A nanobody against a histidine phosphatase family protein from Minwuia

The surface that the binder covered ran from the end of a helix, through the loop that follows it, to a pair of strands near the target's C-terminus. The target was a histidine phosphatase family protein from an unclassified Minwuia, or possibly one domain of it, and the binder was a nanobody, numbered here sequentially along its chain. All structures and binding effects were computed, and none was measured.

Target sequence: MRITMLRHGRTAWNAERRIQGRTDIPLSDTGRQALEGLRLAPAQDAEVWISSPLTRATETARILSGSRPHTTDARLMEMNFGDWEGHTHADLIAADPAGMRRSEARGIHMRPPGGETPAEVATRLLDFLSSREESALVLVSHKGVIRAALARASGWDMTSDPPFAIKWHMAQTFLFDDGRLRIDRLNIPLVAA

Starting nanobody: QVQLQESGGGLVQPGGSLRLSCAASGLISPINFMSWYRQAPGKERELVATTLSDSGLTQYADSVKGRFTISRDNAKNTVSLQMNSLKPEDTAVYYCNLLGWPGGGRYAYWGQGTQVTVSS

Structure prediction before any mutation:
């Protein structure tokens, strides 16, 4: 199965560097405008589009699919950041520098209070993929889900920077076979509609 | 423990080519990155190219795209860097790096480096 993953468009909280998680923040006007007139290149497109049910993802799917039908699945929602939602990373560091350092050192097992870990996000993503039979899918999701996918596919434990770069406005592709996720291609530009 | 053995550095004229090689031995996770970094005098060490064992994913620094090619032999845990159209600014010590997670712990191993000098 070939999977194309897209991150949702920009929100006001992205501009403010606030952690969004499960908080349902819509696309900003500039975020929506930046997506209009863009699409996936044909090689990364597919008949079936599925998005996170969060508004920023469903609207991104509507725009980039050219208003083709799409469905939602809760397993594609952003990582639950619990008590960190609404705060900036800088504020959390300023409030407890040593505690934040300890949390980050846990990598894929880091759990914001009342939230979930990247490892748990990867598990629910693989559960979703295992329930599908399509030869190709387009998924509109979130940075936390794509990071969890990259970690699961590469063995990256998220305790340090990986030796690859991600352009979050571009498409990332994966292969899924026999319960195993592999990275295919990274940083594929969107094209003009 | 992992050991990295680099070869292929040397002196070359601008426009010339070199091929670097790095062989990894020891306990190596099946999924790992093998990478080339370089450090020019007075500069910080920078990533040049990387490859993932599982997918064959490659990435390159913008300054070397189209001129350098990383390739990998997973059976031998060997990575190579073919460097074409070499420029004086490519002069550096080139380091092989292995990044992996055998048994759940993070491991980062470095070679001792090989000098590449591009000079007329």
């Amino acid at each position: 199965m070939r999977i194309t993953m897209l991150r949702h468009g920009r929100t006001a909280w992205n501009a403010e560097r606030r952690i969004q998680g499960r908080t349902d923040i819509p696309l900003s006007d500039t975020g929506r405008q930046a997506l209009e007139g863009l699409r996936l290149a044909p090689a990364q497109d597919a008949e079936v589009w599925i998005s996170s049910p969060l508004t920023r993802a469903t609207e991104t799917a509507r725009i980039l699919s050219g208003s083709r039908p799409h469905t939602t699945d809760a397993r594609l929602m952003e990582m639950n950041f619990g008590d960190w939602e609404g705060h900036t990373h800088a504020d959390l560091i300023a409030a407890d520098p040593a505690g934040m350092r300890r949390s980050e050192a846990r990598g894929i097992h880091m759990r914001p209070p009342g939230g979930e870990t990247p490892a748990e996000v990867a598990t629910r993503l693989l559960d979703f993929l295992s329930s599908r039979e399509e030869s190709a899918l387009v998924l509109v999701s979130h940075k936390g889900v794509i990071r969890a996918a990259l970690a699961r596919a590469s063995g990256w434990d998220m305790t340090s920077d990986p030796p690859f770069a991600i352009k979050w406005h571009m498409a990332q592709t994966f292969l899924f076979d026999d319960g195993r996720l592999r990275i295919d291609r990274l940083n594929i530009p969107l094209v003009a509609a | 423990q992992v050991q990295l053995q680099e070869s292929g550095g040397g002196l070359v004229q601008p426009g010339g080519s070199l091929r670097l090689s790095c062989a990894a031995s020891g306990l190596i996770s099946p999924i790992n990155f093998m990478s080339w970094y370089r450090q020019a005098p007075g500069k910080e060490r920078e990533l040049v190219a990387t490859t993932l064992s599982d997918s064959g994913l490659t990435q390159y620094a913008d300054s070397v795209k189209g001129r350098f090619t990383i390739s990998r032999d997973n059976a031998k845990n060997t990575v190579s860097l073919q460097m074409n159209s070499l420029k004086p600014e490519d002069t550096a010590v080139y380091y092989c790096n292995l990044l992996g997670w055998p048994g759940g712990g993070r491991y980062a191993y470095w070679g001792q480096g090989t000098q590449v000098t591009v000079s007329s």

In the starting model, I31 and F33 of the binder's CDR1 and L52 of CDR2 gathered around target S154. The rest of CDR2 lay mainly along the strands, where D54 formed a salt bridge with target R180, while Q59 hydrogen-bonded to the backbone of target A165. CDR3 met the target's loop through L99, W101 and R106. Each round mutated the best design so far and was compared with it.

In round 1, the S35A variant was predicted to bind the target much less avidly than the starting design. S35, in CDR1, had only grazed target P163, and with alanine there the binder could not be placed reliably. So faint a contact does not explain the loss. The serine hydroxyl may have supported the nanobody's own structure beneath the binding surface.

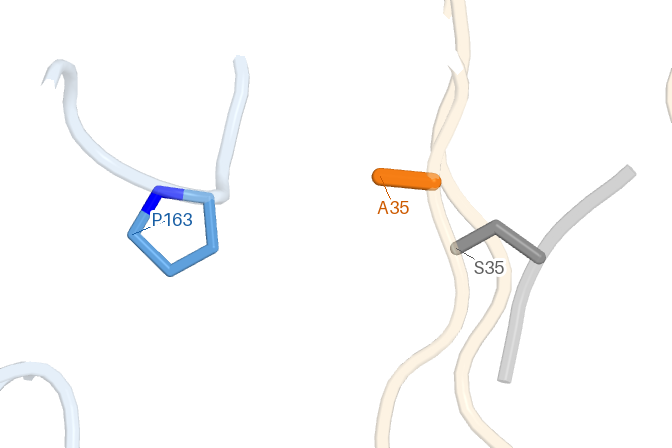
The S35A site beside target P163, with the old side chain in gray, the new one in orange and target residues in blue. These views use one predicted model apiece and draw its polar contacts as dashes; only those that persist from model to model count as bonds in the text.

In round 2, the sequence containing S55P was expected to bind more loosely. S55, in CDR2, had formed a hydrogen bond to the backbone of target I183, and the variant had no dependable binding pose. Proline has no hydrogen to donate and restricts the backbone, either of which could have unsettled this turn.

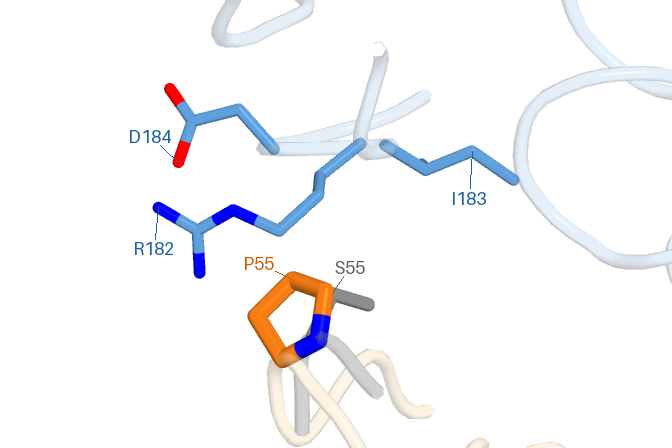
S55P next to target R182, I183 and D184.

In round 3, the calculations indicated that L57F should greatly raise affinity for the target. Leucine at this CDR2 position had rested against target I183 and L186. Phenylalanine kept both contacts and also reached target F164. The larger, flat ring probably filled this hydrophobic patch more completely, bridging the target's loop and strand. L57F was carried forward.

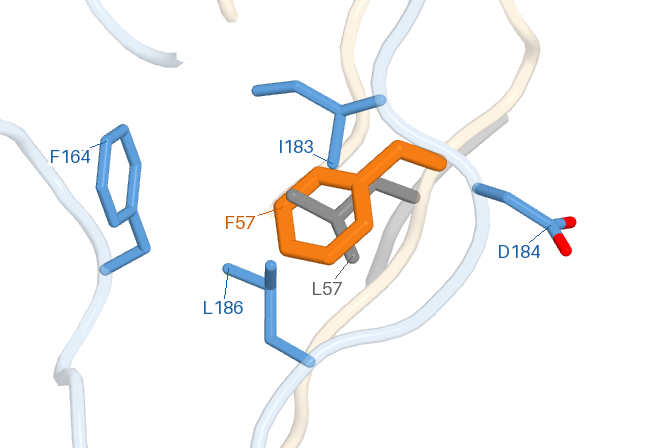
L57F among target F164, I183 and L186.

In round 4, introducing S35H/L52Y into the binder sharply decreased its predicted affinity. S35 had lain at the edge of target P163, and L52 against target S154, but the variant's position on the target was uncertain. Both replacements were bulkier and may have crowded the interface, although their separate effects could not be told apart.

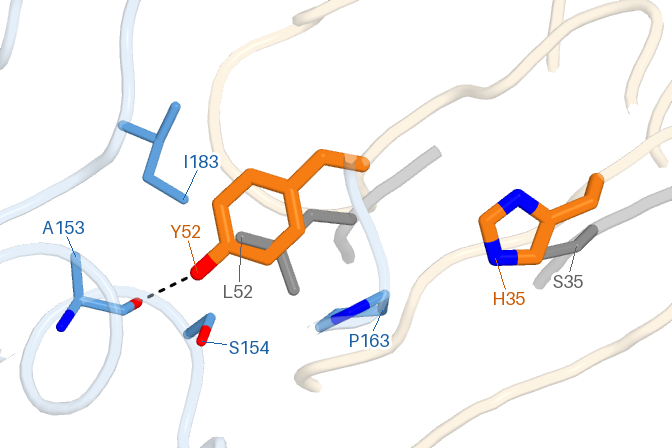
S35H/L52Y with target A153, S154, P163 and I183.

In round 5, the S55G variant was modelled as binding far less avidly than the best design so far. Glycine removed the side chain of the residue that had bonded to the backbone of target I183, and no reliable complex emerged. It also put two glycines in a row, at binder positions 55 and 56. The turn may have become too flexible, with nothing to make up for the missing serine.

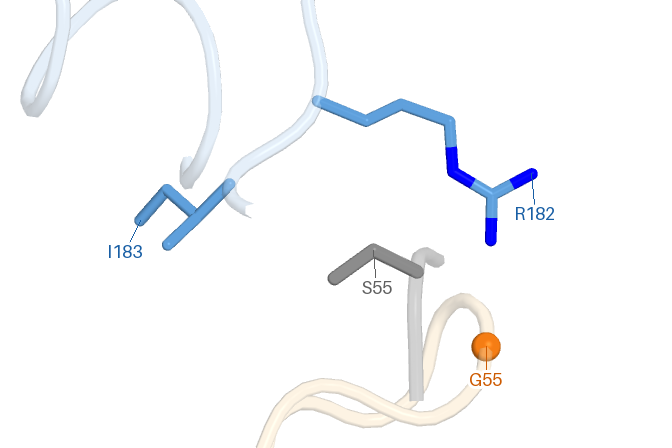
S55G beside target R182 and I183.

In round 6, the sequence containing L52S/F57I was predicted to bind much more loosely. L52 had leaned on target S154, and F57 had spanned target F164, I183 and L186. The variant found no settled pose. Serine is small and polar, and isoleucine lacks the reach of a ring, so CDR2 plausibly lost hydrophobic packing at either or both sites.

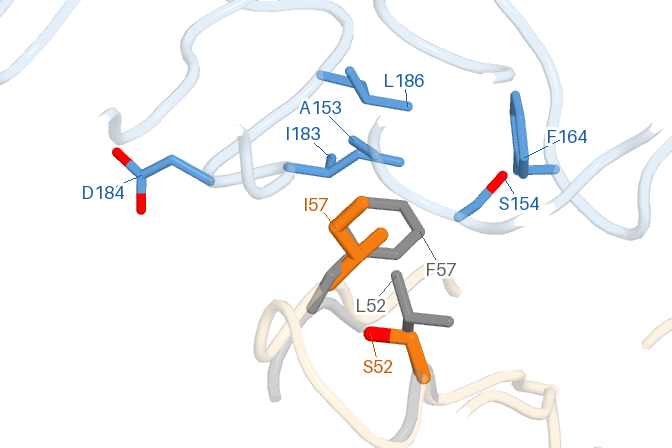
L52S/F57I laid onto the earlier design's pose, near target S154, F164, I183 and L186.

In round 7, A108D lowered the computed affinity considerably. Neither alanine nor aspartate at this CDR3 position made a lasting contact with the target, so the contacts offered no explanation. One possibility is that the new negative charge altered how CDR3 folded against the nanobody.

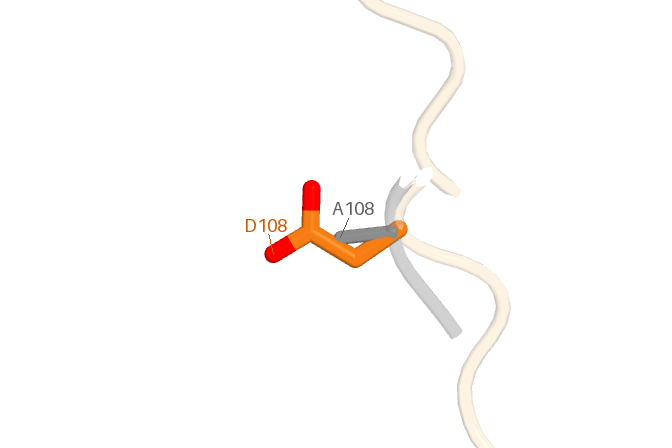
The A108D site, with no target residue close enough to be drawn.

In round 8, introducing G100A increased the binder's predicted affinity. This CDR3 position also had no persistent target contact before or after the mutation. It lay, however, between binder L99, which touched target P163, and binder W101, which covered target G155, W156 and D157. Alanine permits fewer backbone conformations than glycine and may have steadied these neighbors. G100A joined L57F in the best design so far.

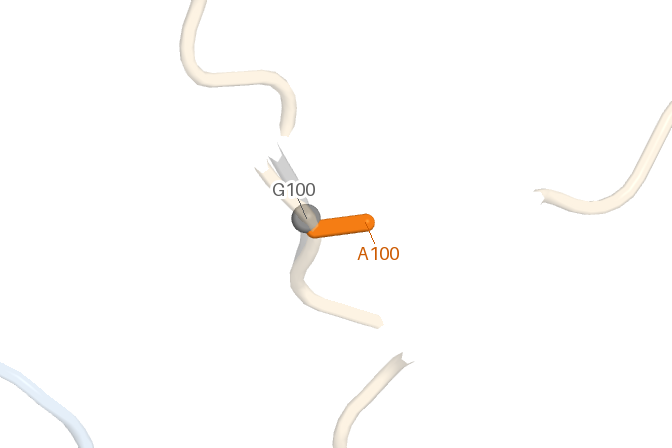
The G100A site, with no target residue near enough to appear.

In round 9, the F57L/R106T variant was expected to bind less avidly than the best design so far. Leucine at 57 still met target I183 and L186 but no longer reached F164. In CDR3, threonine kept the hydrogen bond that R106 had made to target S160, packed against that residue and added a bond to target T159. Elsewhere, binder T50 gained contact with target P163, binder W101 gained contacts with target S160 and P162, and binder S55 lost its packing against target R182. The new contacts did not add up to an improvement. Losing the ring was a plausible cause, though the two mutations were not separated here.

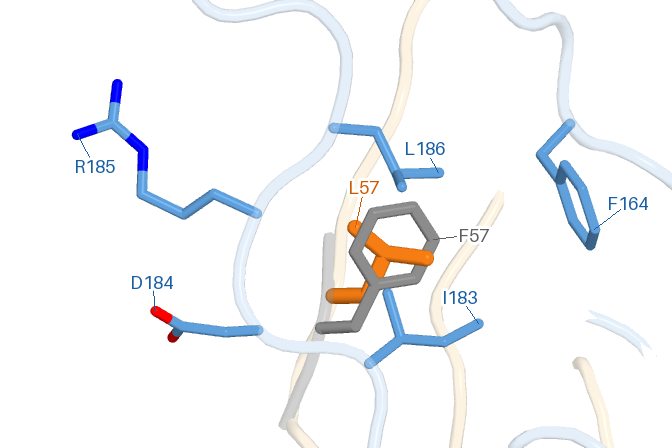
The F57L mutation of this pair, with target F164, I183 and L186.

In round 10, the sequence containing F57W/W101K bound far more loosely in the simulation, and its pose was unresolved. Tryptophan may have been too large for the space F57 had occupied among target F164, I183 and L186. Lysine at 101, though opposite in charge to target D157, offered no broad ring to lay across target G155, W156 and D157. Either mutation could have been responsible.

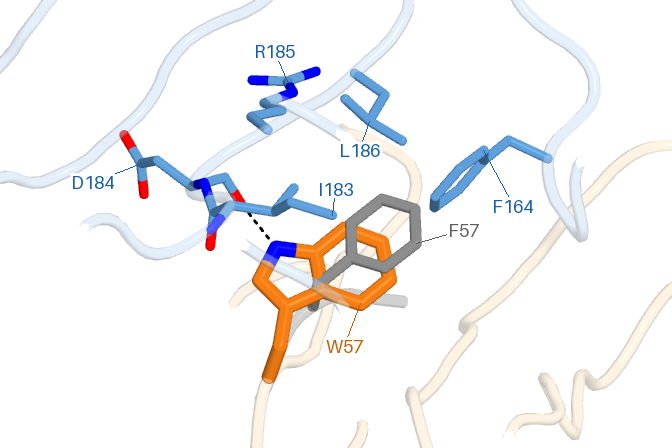
The F57W mutation of this pair, with target F164, I183 and L186.

In round 11, the model indicated that S35L/L99F should lower affinity substantially. Both new side chains pressed on target P163, which L99 had already contacted and S35 had only brushed. Binder Q59 gained packing against target A165, but binder I31, L52 and S55 lost theirs against target S154, I183 and R182, respectively. The added bulk around the proline may have levered the binder away from the helix and strand.

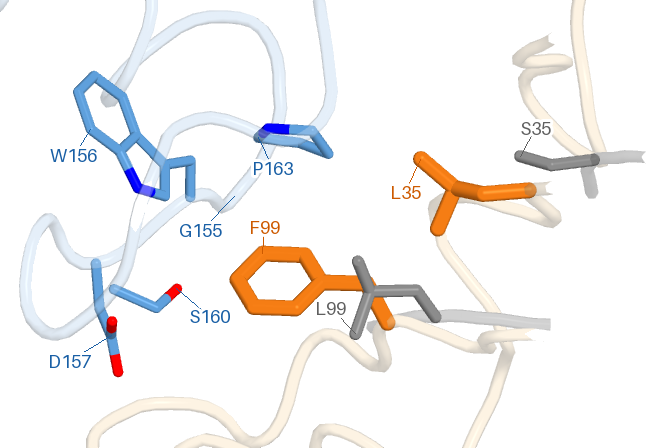
S35L/L99F with target P163 and the nearby G155, W156, D157 and S160.

In round 12, introducing S55G/G56P increased the computed affinity. S55 had touched target R182 and bonded to the backbone of target I183, whereas glycine merely skimmed R182. Binder G56 had made no stable contact, but proline in its place packed against target L175 and D184. Since S55G alone had fared badly in round 5, the benefit probably depended on the proline, which supplied new packing and could stiffen the turn. Glycine may in turn have allowed the bend that the proline required, but G56P was never tested alone. Both mutations were kept.

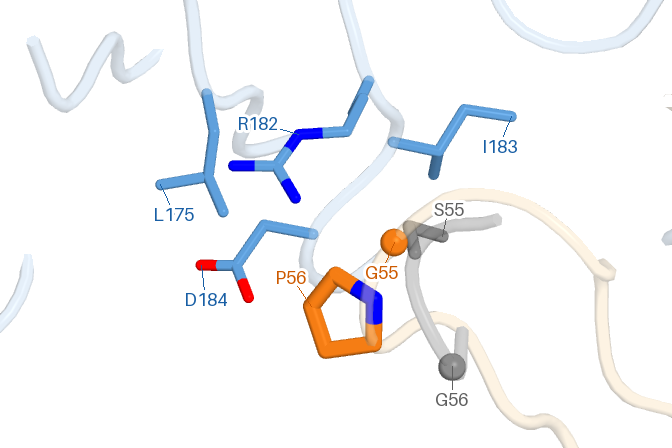
S55G/G56P with target L175, R182, I183 and D184.

In round 13, the G55D variant was predicted to bind much less avidly than the best design so far. Glycine had made only marginal contact with target R182, and although aspartate might have paired with that arginine, no trustworthy pose was obtained. The turn may have needed glycine's backbone freedom ahead of P56, or the charge may have been unwelcome near binder D54 and target D184.

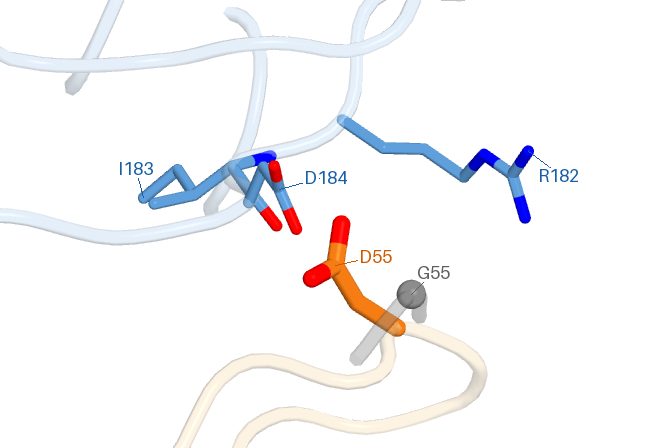
G55D laid onto the earlier design's pose, beside target R182, I183 and D184.

In round 14, the sequence containing F33E was expected to bind far more loosely. F33, in CDR1, had contacted target S154, P163 and F164 at once, and the glutamate variant could not be positioned with any certainty. Burying a carboxylate against proline and phenylalanine costs hydration without providing a countercharge, which probably accounted for the loss.

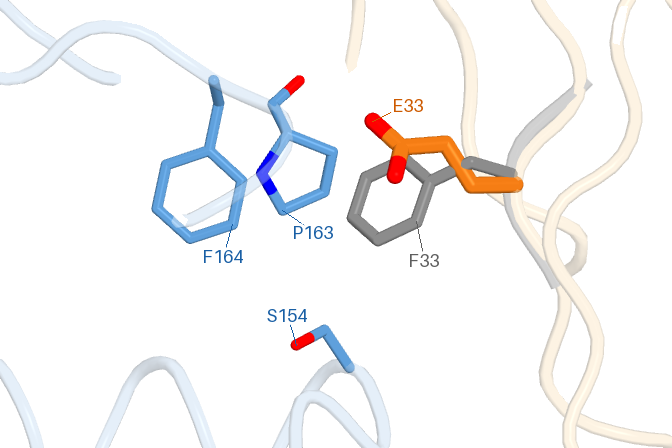
F33E laid onto the earlier design's pose, facing target S154, P163 and F164.

In round 15, F33H/W101Y markedly lowered the modelled affinity and left the binding mode undefined. Both positions remained aromatic, but histidine is smaller and more polar than the phenylalanine that had faced target P163 and F164, and tyrosine is narrower than the tryptophan that had covered target G155 to D157. Keeping a ring was apparently not enough at one or both sites.

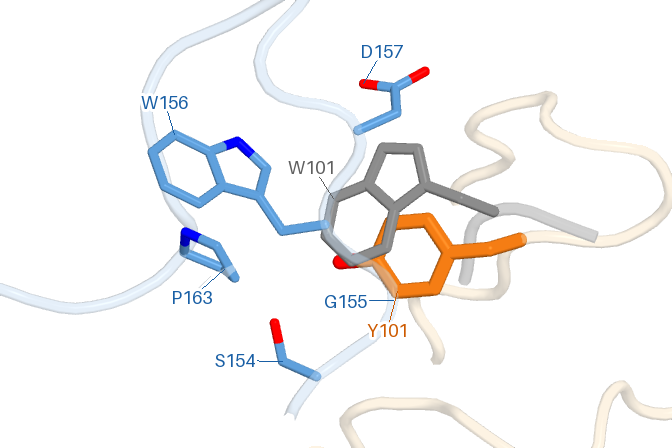
The W101Y mutation of this pair, laid onto the earlier design's pose near target G155, W156 and D157.

In round 16, introducing F57L greatly decreased the predicted affinity. Leucine again retained target I183 and L186 while losing F164. This reversed round 3 with no accompanying mutation and showed that the preference for phenylalanine persisted after the changes at binder positions 55, 56 and 100.

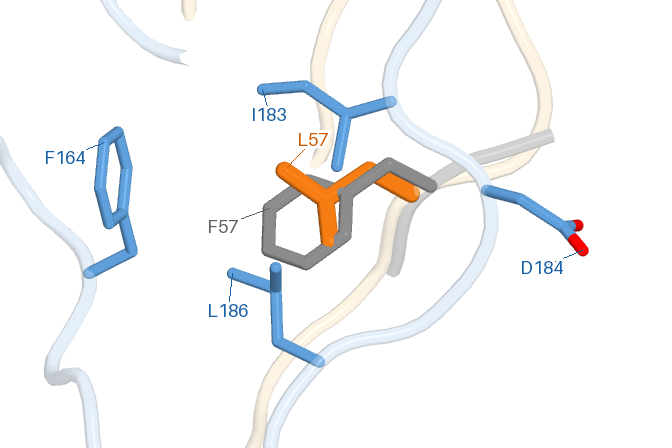
F57L among target F164, I183 and L186.

The best design overall was that of round 12, carrying S55G/G56P/L57F/G100A. It was predicted to bind far more strongly than the starting nanobody, and its interface was modelled with confidence.

Final nanobody: QVQLQESGGGLVQPGGSLRLSCAASGLISPINFMSWYRQAPGKERELVATTLSDGPFTQYADSVKGRFTISRDNAKNTVSLQMNSLKPEDTAVYYCNLLAWPGGGRYAYWGQGTQVTVSS

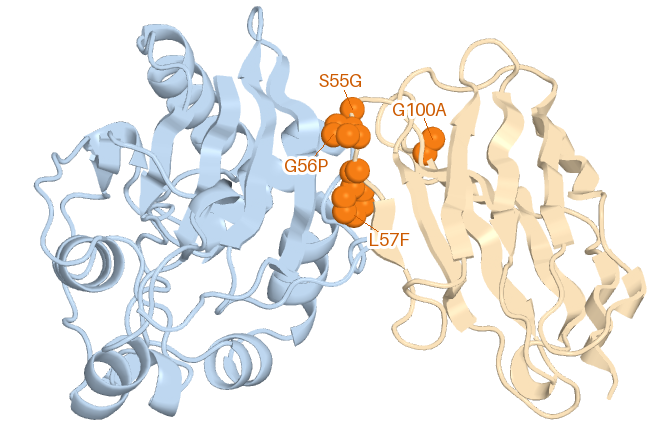
The whole final complex, with the target in pale blue, the binder in pale orange and the side chains that differ from the start as orange spheres.

Taken together, the predictions favored a binder that covered the target's nonpolar patch with closely fitted side chains. The clearest preferences were for phenylalanine at binder position 57, spanning target F164, I183 and L186, and for an uncharged ring, again phenylalanine, at 33, facing target S154, P163 and F164. A glycine-proline turn at 55 and 56 extended the packing to target L175 and D184. Away from direct contact, the predictions favored alanine over glycine at binder position 100 and over aspartate at 108, and serine over alanine at 35.

The remaining interface was carried by binder I31 and L52 against target S154, L99 against target P163, and W101 across target G155 to D157. Binder D54 and Q59 supplied polar links to target R180 and the A165 backbone. These positions were changed only in pairs or not at all, so their requirements were less certain. The predictions argued against acidic residues at binder positions 33 and 55, proline at 55, glycine at 55 without the following proline, a smaller aliphatic side chain at 57, and combined extra bulk at 35 and 99 around target P163.